# Recognition of a glycosyltransferase by a nanobody

The target is a glycosyltransferase from an unclassified member of the Eubacteriales, possibly a single domain of it, and the binder is a 120-residue nanobody. The structures and effects described here come from a structural model and are plausible predictions, unverified by experiment.

Target sequence: MEKQITYILPLLGRYEELAQSLYDTIESLKKIKDYIKLIVVLDGENWSSIPLIQMLKFEFEDVLVIEENQQTGILQILYDKAISEVDTRYIYFGMIGNVLSKENIEAFMVDPSSFTEIIEGGKK

Starting nanobody: EVQLVESGGGLVQPGGSLRLSCAASGFSVSDYFMAWFRQAPGKEREFVAESDLGGNLYYGASVVGRFTMSRDDSKNTVYLQMNSLRAEDTAVYYCAALEILGPGLARLYWGQGTLVTVSS

Predicted complex (target, then binder):
């Protein structure tokens, strides 16, 4: 069955400060890879050489990696570039450190109207 | 049912102006993020302009200073005023809307597109 959600993950900021959170985010995304299409947007060339980005391309065979050559520092620019490539009905605007669980996606697929309660369960 | 219908495309000379309209039904344009994208032949779709829920306007670098987005809530319509048109502005222009469904989650709607051709 076709995937219904495109997960957009912008990589913005300094890798040295975000490395562990990025690793944790990628590990969590692996748990839901069968439910999502993944678009990763790199804010500047400095991200493209990071070993975690190469591992991400290996782990996600259908990932689309979009590179913004010039570092913008602007989250909205990265999201807008990704939106132009989305071909699914739904978008999840991800960030390093924020992760949809498999359980949340499964609940959404059964009843989309319940999504906000599920995602906000541990965070209000 | 949510629908977005673009209009106003056509043939225009370089340096000319054109105004595109996107008439929305099934929702209020003031409640959604509204945006314009474009796709030239053989190129990837590109962001042009957007209006957020607070009414703030954002533009792509290739059009800033030349294009102006606006909306008319009484007609439930968004507009793209395109001035100082150039050959590279030739594209199909798409209206898009984002329905916010929850933290981080949105549903994306596209219009059918309207063709703008800039040529002498």
């Amino acid at each position: 069955m076709e995937k219904q959600i495109t997960y957009i993950l912008p990589l913005l900021g300094r890798y040295e400060e975000l490395a562990q959170s990025l690793y944790d985010t990628i590990e969590s995304l692996k748990k839901i890879k069968d439910y999502i299409k993944l678009i990763v947007v790199l804010d500047g060339e400095n991200w493209s050489s990071i070993p975690l980005i190469q591992m991400l391309k290996f782990e996600f065979e259908d990932v689309l990696v979009i590179e913004e050559n010039q570092q913008t520092g602007i989250l909205q620019i990265l999201y807008d570039k990704a939106i132009s490539e989305v071909d699914t009905r739904y978008i999840y605007f991800g960030m390093i450190g924020n992760v949809l669980s498999k359980e949340n996606i499964e609940a959404f697929m059964v009843d989309p109207s319940s999504f906000t309660e599920i995602i906000e369960g541990g965070k209000k | 049912e949510v629908q977005l219908v673009e209009s106003g495309g056509g043939l225009v000379q370089p340096g000319g102006s054109l105004r595109l309209s996107c008439a929305a039904s099934g929702f209020s344009v003031s409640d959604y993020f509204m945006a314009w994208f474009r796709q030239a032949p053989g190129k990837e779709r590109e962001f042009v302009a957007e209006s957020d829920l607070g009414g703030n306007l954002y533009y792509g670098a290739s059009v800033v200073g030349r294009f102006t987005m606006s909306r008319d809530d009484s007609k439930n319509t968004v507009y793209l005023q395109m001035n100082s048109l150039r050959a590279e502005d030739t594209a199909v222009y798409y209206c898009a809307a984002l329905e916010i469904l929850g933290p981080g989650l949105a549903r994306l709607y596209w219009g059918q597109g309207t063709l703008v051709t800039v040529s002498s």

Residues are numbered sequentially along each chain rather than by an antibody scheme, and all mutations are in the nanobody.

The starting design lays its CDR3 loop along a target strand, with backbone hydrogen bonds from Gly104, Ala106 and Leu108 to the target's Phe93, Ile91 and Arg89, respectively. Beside this, framework residues Phe37, Arg45 and Phe47 rest against a target helix bearing Asp80, Ile83 and Ser84, and Glu50 of CDR2 hydrogen-bonds to the target's Gln76. Like charges meet where the nanobody's Glu44, Glu50 and Arg107 approach the target's Glu85, Asp80 and Arg89.

## 1. L98R+L101Q+G104I

All three positions lie in CDR3. Leu98 grazes the target's Ile83, Ile91 and Phe93, Leu101 leans on its Tyr90, and Gly104 pairs with its Phe93 backbone.

The combination is predicted to be very harmful, and the model cannot place the variant reliably. Polar groups beside greasy surfaces or added bulk at the glycine could be responsible, but the effects cannot be separated.

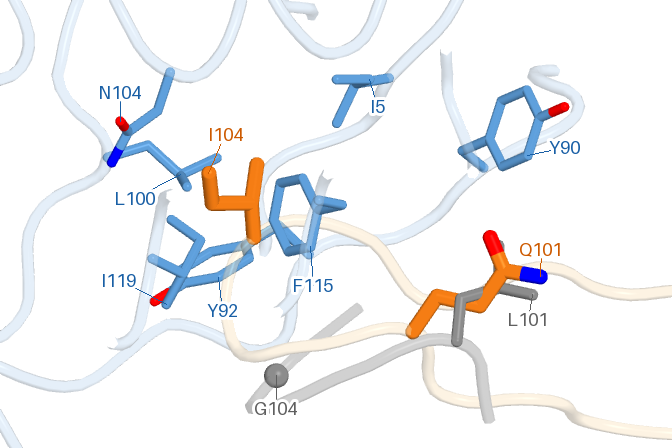
G104I and L101Q are overlaid on the earlier pose near the target's Tyr90, Tyr92 and Phe115, with old side chains gray, new ones orange and target residues blue. Each close-up shows one of several predicted models, with close polar atoms joined by dashes; the text follows the consensus of the predictions, so the two can differ.

## 2. A106V

Ala106, in the middle of the paired CDR3 segment, hydrogen-bonds through its backbone to the target's Ile91.

Valine here is predicted to be strongly harmful, leaving no dependable binding pose. The contacts do not explain this, since valine generally suits strands and can make the same backbone bond.

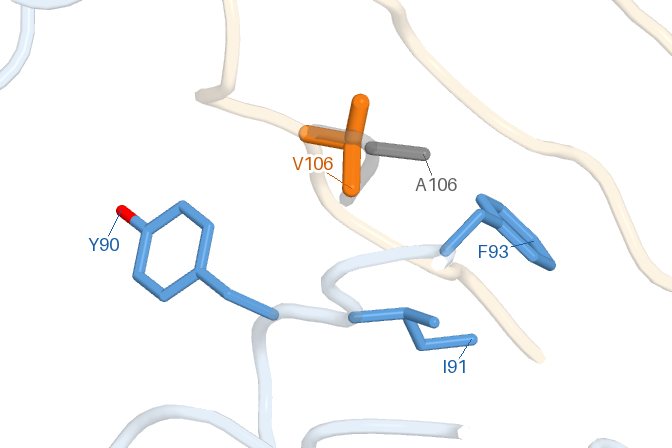
A106V is superposed on the earlier pose beside the target's Tyr90, Ile91 and Phe93.

## 3. G102R

Gly102 of CDR3 only brushes the target's Thr116.

The prediction for arginine is severe harm, with the nanobody's position becoming uncertain. So faint a contact accounts for little, but the loop may need glycine's flexibility to turn, or lack room for a long side chain.

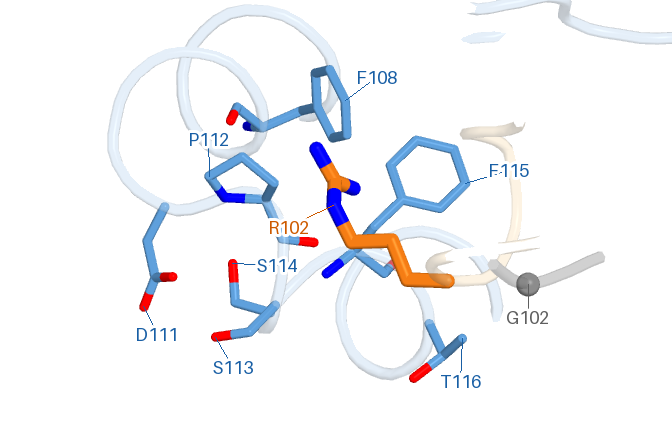
G102R is set on the earlier pose near the target's Pro112, Phe115 and Thr116.

## 4. L101E

In CDR3, Leu101 rests against the ring of the target's Tyr90.

Glutamate is predicted to do great harm, and no convincing complex forms. A carboxylate is costly to strip of water and probably makes a poor substitute for leucine against an aromatic surface.

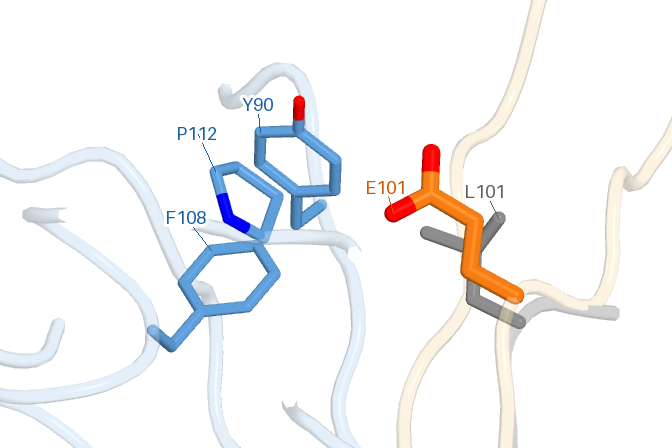
L101E appears on the earlier pose with the target's Tyr90, Phe108 and Pro112.

## 5. G104D

Gly104 joins CDR3 to the target's Phe93 through a backbone hydrogen bond.

This mutation is predicted to be highly harmful, with no settled docking arrangement. Aspartate retains the atoms needed for that bond, so the likelier trouble is its side chain, which adds bulk and charge and restricts the backbone.

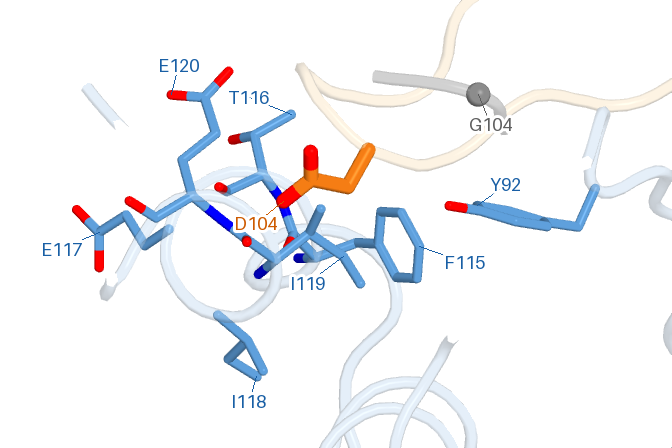
G104D is laid over the earlier pose near the target's Tyr92, Phe115, Glu117 and Ile119.

## 6. L108K

Leu108, late in CDR3, nestles among the target's Ile83, Val86 and Ile91 while its backbone bonds to the target's Arg89.

With lysine, the predicted effect is very harmful and the pose is unreliable. The likely cause is a charged amine brought into a hydrophobic patch between the target's helix and strand.

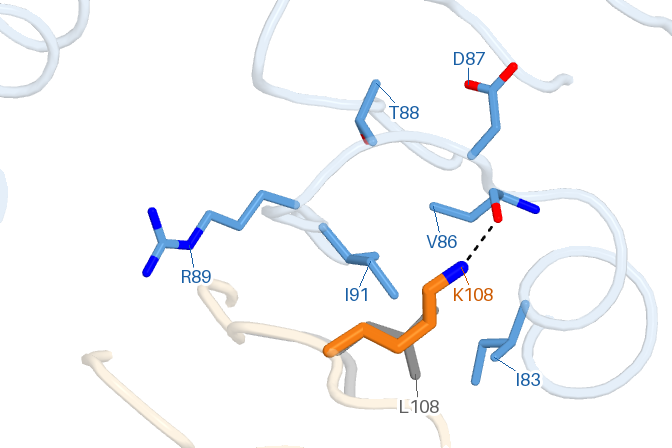
L108K is shown with the target's Ile83, Val86, Arg89 and Ile91.

## 7. L108N

Asparagine, which is uncharged, replaces the same CDR3 leucine that contacts the target's Ile83, Val86 and Ile91.

It is predicted to be severely harmful, and the model finds no clear placement. Avoiding charge is apparently not enough, as a short polar amide would cover these aliphatic side chains poorly.

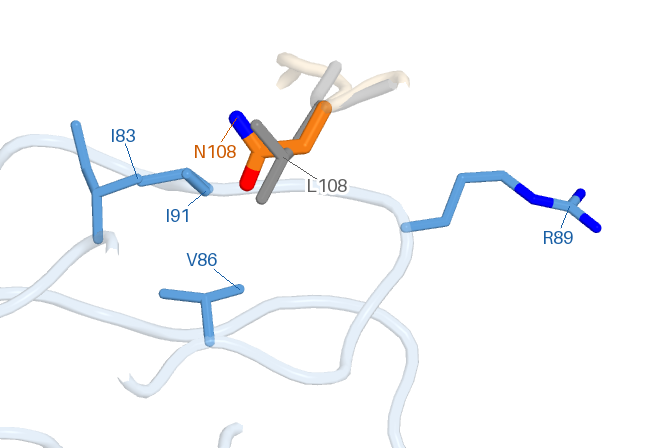
L108N is superposed on the earlier pose among the target's Ile83, Val86, Arg89 and Ile91.

## 8. Y32A+A106V+R107E

Tyr32 in CDR1 has no consistent contact with the target. In CDR3, Ala106 pairs with the target's Ile91, and Arg107 lies against its Tyr90 and like-charged Arg89.

Together the mutations are predicted to be very harmful, yielding no trustworthy complex. Reversing the charge looks sensible chemically, but it comes with a valine that is harmful alone in this design and the loss of a tyrosine that might support the loops. Its own effect is unknown.

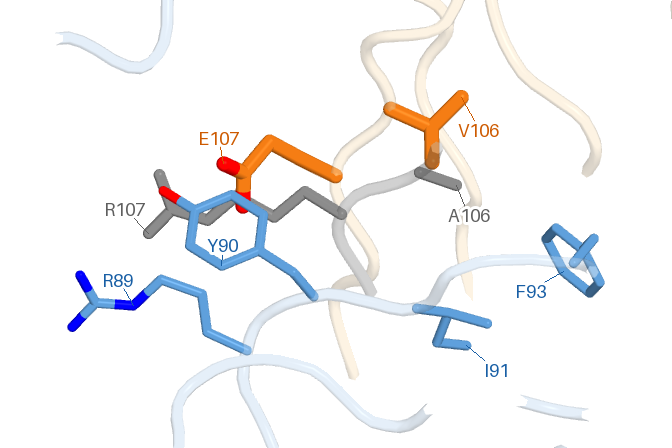
A106V and R107E are placed on the earlier pose beside the target's Arg89, Tyr90, Ile91 and Phe93.

## 9. L101W+G104Y+A106I

Three CDR3 residues grow larger: Leu101, which touches the target's Tyr90, and Gly104 and Ala106, which pair with its Phe93 and Ile91.

The model predicts a strongly harmful result and cannot settle on a pose. The combined bulk may keep the two backbones apart, though no single mutation can be blamed.

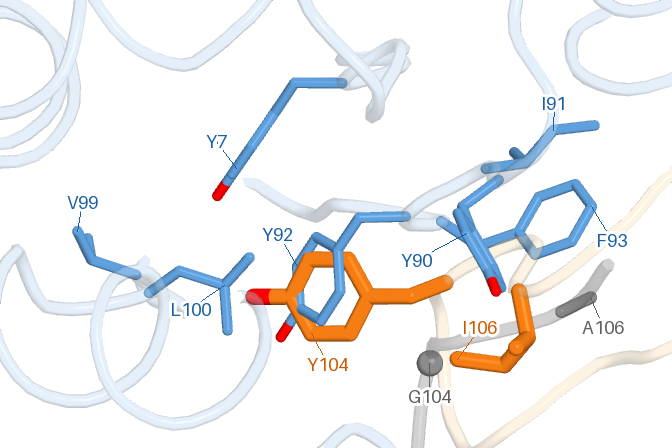
G104Y and A106I are overlaid on the earlier pose near the target's Tyr90, Ile91, Tyr92 and Phe93.

## 10. L98F+P103D+L108E

Within CDR3, Leu98 skims the target's Ile83, Ile91 and Phe93, Pro103 touches its Ile119, and Leu108 covers its Ile83, Val86 and Ile91.

Great harm is predicted, and the binding geometry is left undefined. Two nonpolar contact residues become acids, which plausibly matters, but this variant isolates neither from the new phenylalanine.

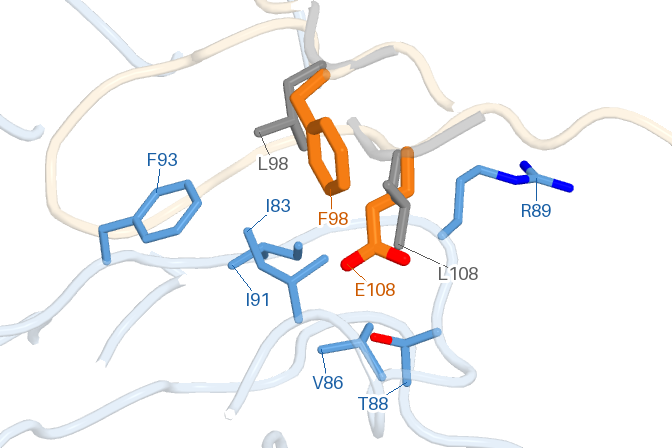
L108E and L98F are set on the earlier pose by the target's Ile83, Val86, Ile91 and Phe93.

## 11. L108E

Here glutamate alone replaces Leu108, the CDR3 residue seated on the target's Ile83, Val86 and Ile91.

The single mutation is predicted to be highly harmful, again without a credible pose, so it could suffice to explain variant 10. Positive, neutral polar and negative replacements all fare badly, which points to a need for hydrophobic contact.

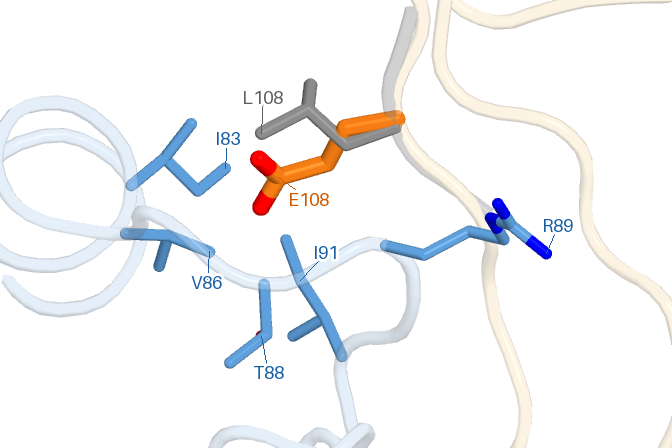
L108E is laid over the earlier pose with the target's Ile83, Val86, Arg89 and Ile91.

## 12. P103L+G104P+L105A

These consecutive CDR3 residues meet the target in different ways: Pro103 touches its Ile119, Gly104 bonds to its Phe93 backbone, and Leu105 presses against its Phe108 and Phe115.

Their replacement is predicted to be severely harmful, and docking becomes uncertain. Proline lacks a backbone amide hydrogen and could disturb the pairing, while alanine would give up much of leucine's reach. Either may contribute, as may the change at 103.

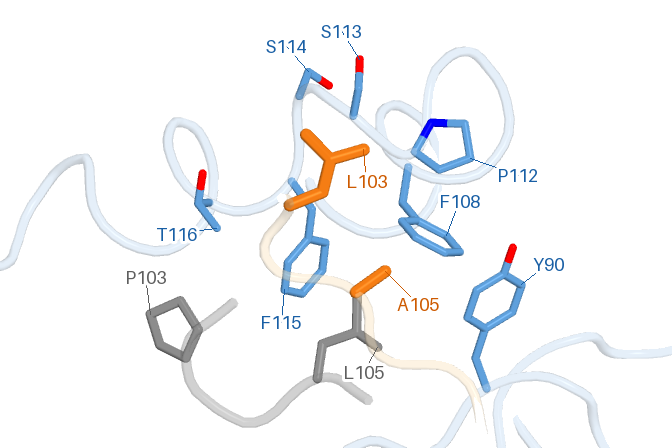
L105A and P103L appear on the earlier pose near the target's Phe108, Pro112 and Phe115.

## 13. L101F+P103K+L105P

In CDR3, Leu101 contacts the target's Tyr90, Pro103 its Ile119, and Leu105 its Phe108 and Phe115.

This set is predicted to be very harmful, with no well-defined complex. Proline between two backbone-bonded residues may distort the strand, although the other mutations could share the blame.

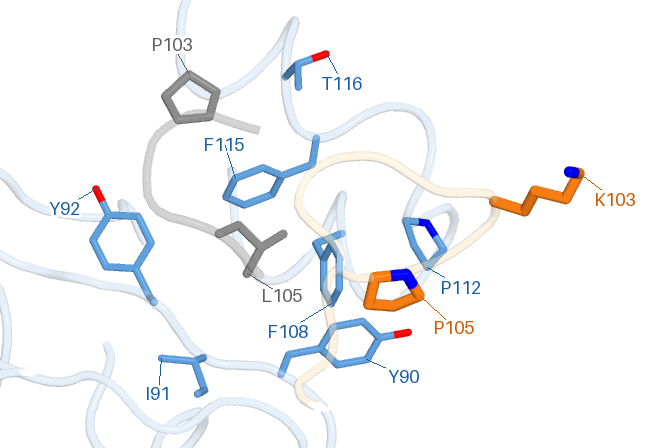
L105P and P103K are superposed on the earlier pose near the target's Tyr92, Phe108 and Phe115.

## 14. Y58R

Tyr58 sits in CDR2 and makes no lasting contact with the target.

Arginine is predicted to be helpful, and this variant replaces the starting design as the best design so far. Arg58 lies along the target's Gln76 and Ile77 and forms a salt bridge with its Asp80. Elsewhere, the nanobody's Leu98 now settles against the target's Phe93. The gain probably comes from giving Asp80 a positive partner, which may also offset its repulsion of the nanobody's Glu50.

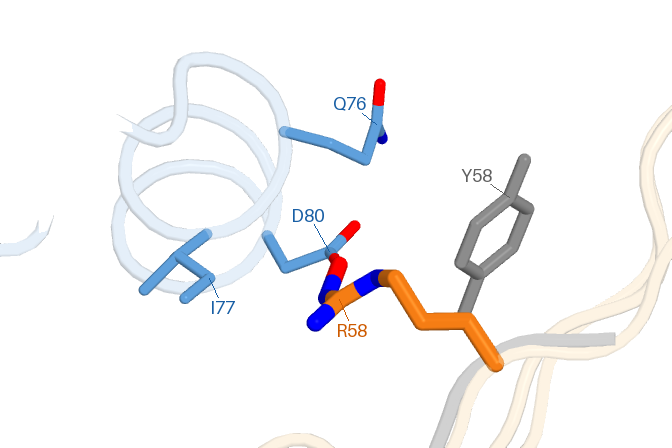
Y58R is shown with the target's Gln76, Ile77 and Asp80.

## 15. I100P+A106V+R107E

These CDR3 mutations are made in the design carrying Y58R. Ile100 has no persistent target contact, Ala106 pairs with the target's Ile91, and Arg107 lies on its Tyr90 and Arg89, close to the latter's positive charge.

The trio is predicted to be helpful and is carried forward in the best design so far. Val106 keeps the backbone bond and adds side-chain contact with the target's Ile91 and Phe93. Glu107 stays against the target's Tyr90 and Arg89, now making a salt bridge with the arginine. Pro100 remains clear of the target but may stiffen the loop.

None of the three can be credited alone. A106V is harmful in variant 2, as is A106V+R107E with Y32A in variant 8, so context evidently matters. Arg58, Pro100 or the retained Tyr32 may let the new contacts form.

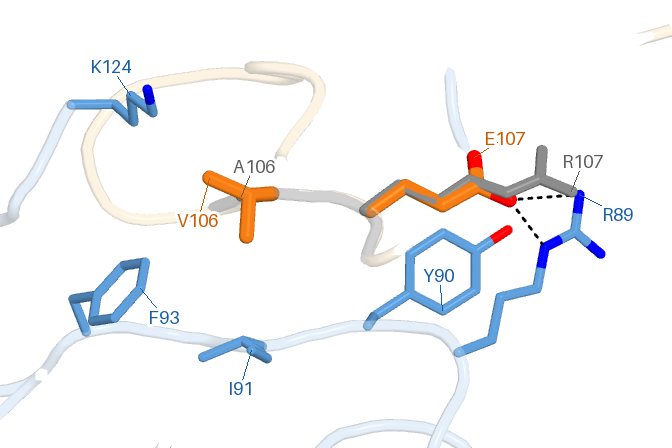
A106V and R107E are shown beside the target's Arg89, Tyr90, Ile91 and Phe93.

## 16. F33S+P100Q+L105I

Neither Phe33 in CDR1 nor Pro100 in CDR3 regularly touches the target. Leu105 now contacts the target's Tyr92 as well as its Phe108 and Phe115.

Against the best design so far, the variant is predicted to be strongly harmful and cannot be positioned reliably, so it is set aside. Isoleucine's different branching may fit the aromatic cluster poorly, or the other two mutations may loosen the loops. The contacts do not decide between these explanations.

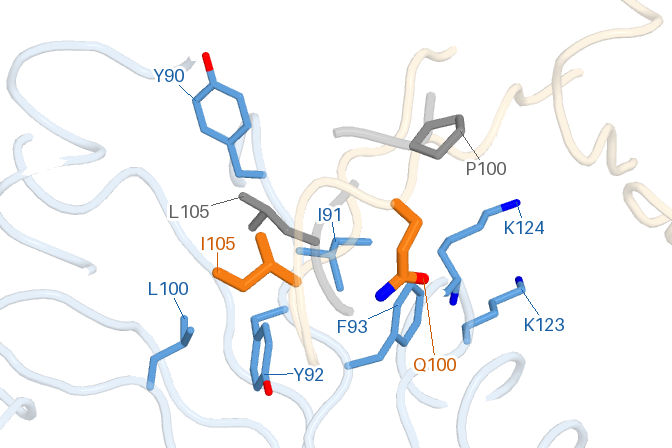
L105I and P100Q are overlaid on the earlier pose near the target's Tyr90, Tyr92 and Phe93.

## The resulting design and what the target wants

The best design overall is variant 15, carrying Y58R+I100P+A106V+R107E. It is predicted to be far better than the start, with a confidently modelled interface.

Final nanobody: EVQLVESGGGLVQPGGSLRLSCAASGFSVSDYFMAWFRQAPGKEREFVAESDLGGNLRYGASVVGRFTMSRDDSKNTVYLQMNSLRAEDTAVYYCAALEPLGPGLVELYWGQGTLVTVSS

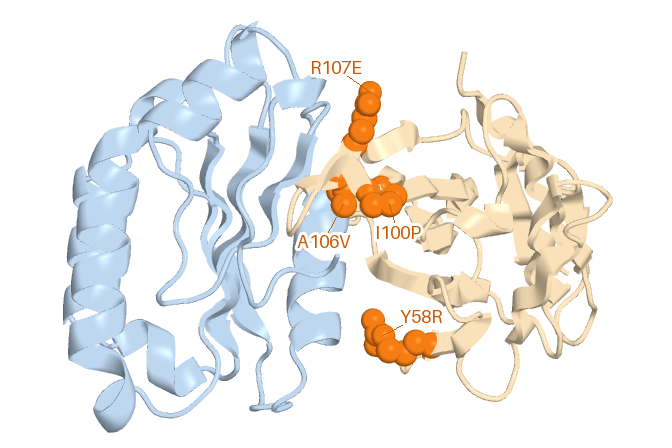
The whole final complex is shown with the target pale blue, the nanobody pale orange and the side chains that differ from the start as orange spheres.

The predictions favor a CDR3 that pairs with the backbone of the target's Arg89, Ile91 and Phe93, keeping glycine at nanobody positions 102 and 104. They favor nonpolar side chains along this loop: Leu108 on the target's Val86 and Ile91, Leu101 on its Tyr90 and Phe108, and Leu98 on its Phe93. Leu105 lies among the target's Tyr92, Phe108 and Phe115, though it is never mutated alone. Framework residues Phe37, Arg45, Phe47 and Trp110 cover the neighboring helix.

Charge is favored where it meets an opposite partner, most clearly Arg58 with the target's Asp80. Glu107, facing the target's Arg89, and Val106 are supported only together, in the presence of Pro100 and Arg58. The predictions argue against polar or charged residues at 108, an acid at 101 or 104, and arginine at 102. Less directly, they discourage proline or heavy added bulk within the paired segment.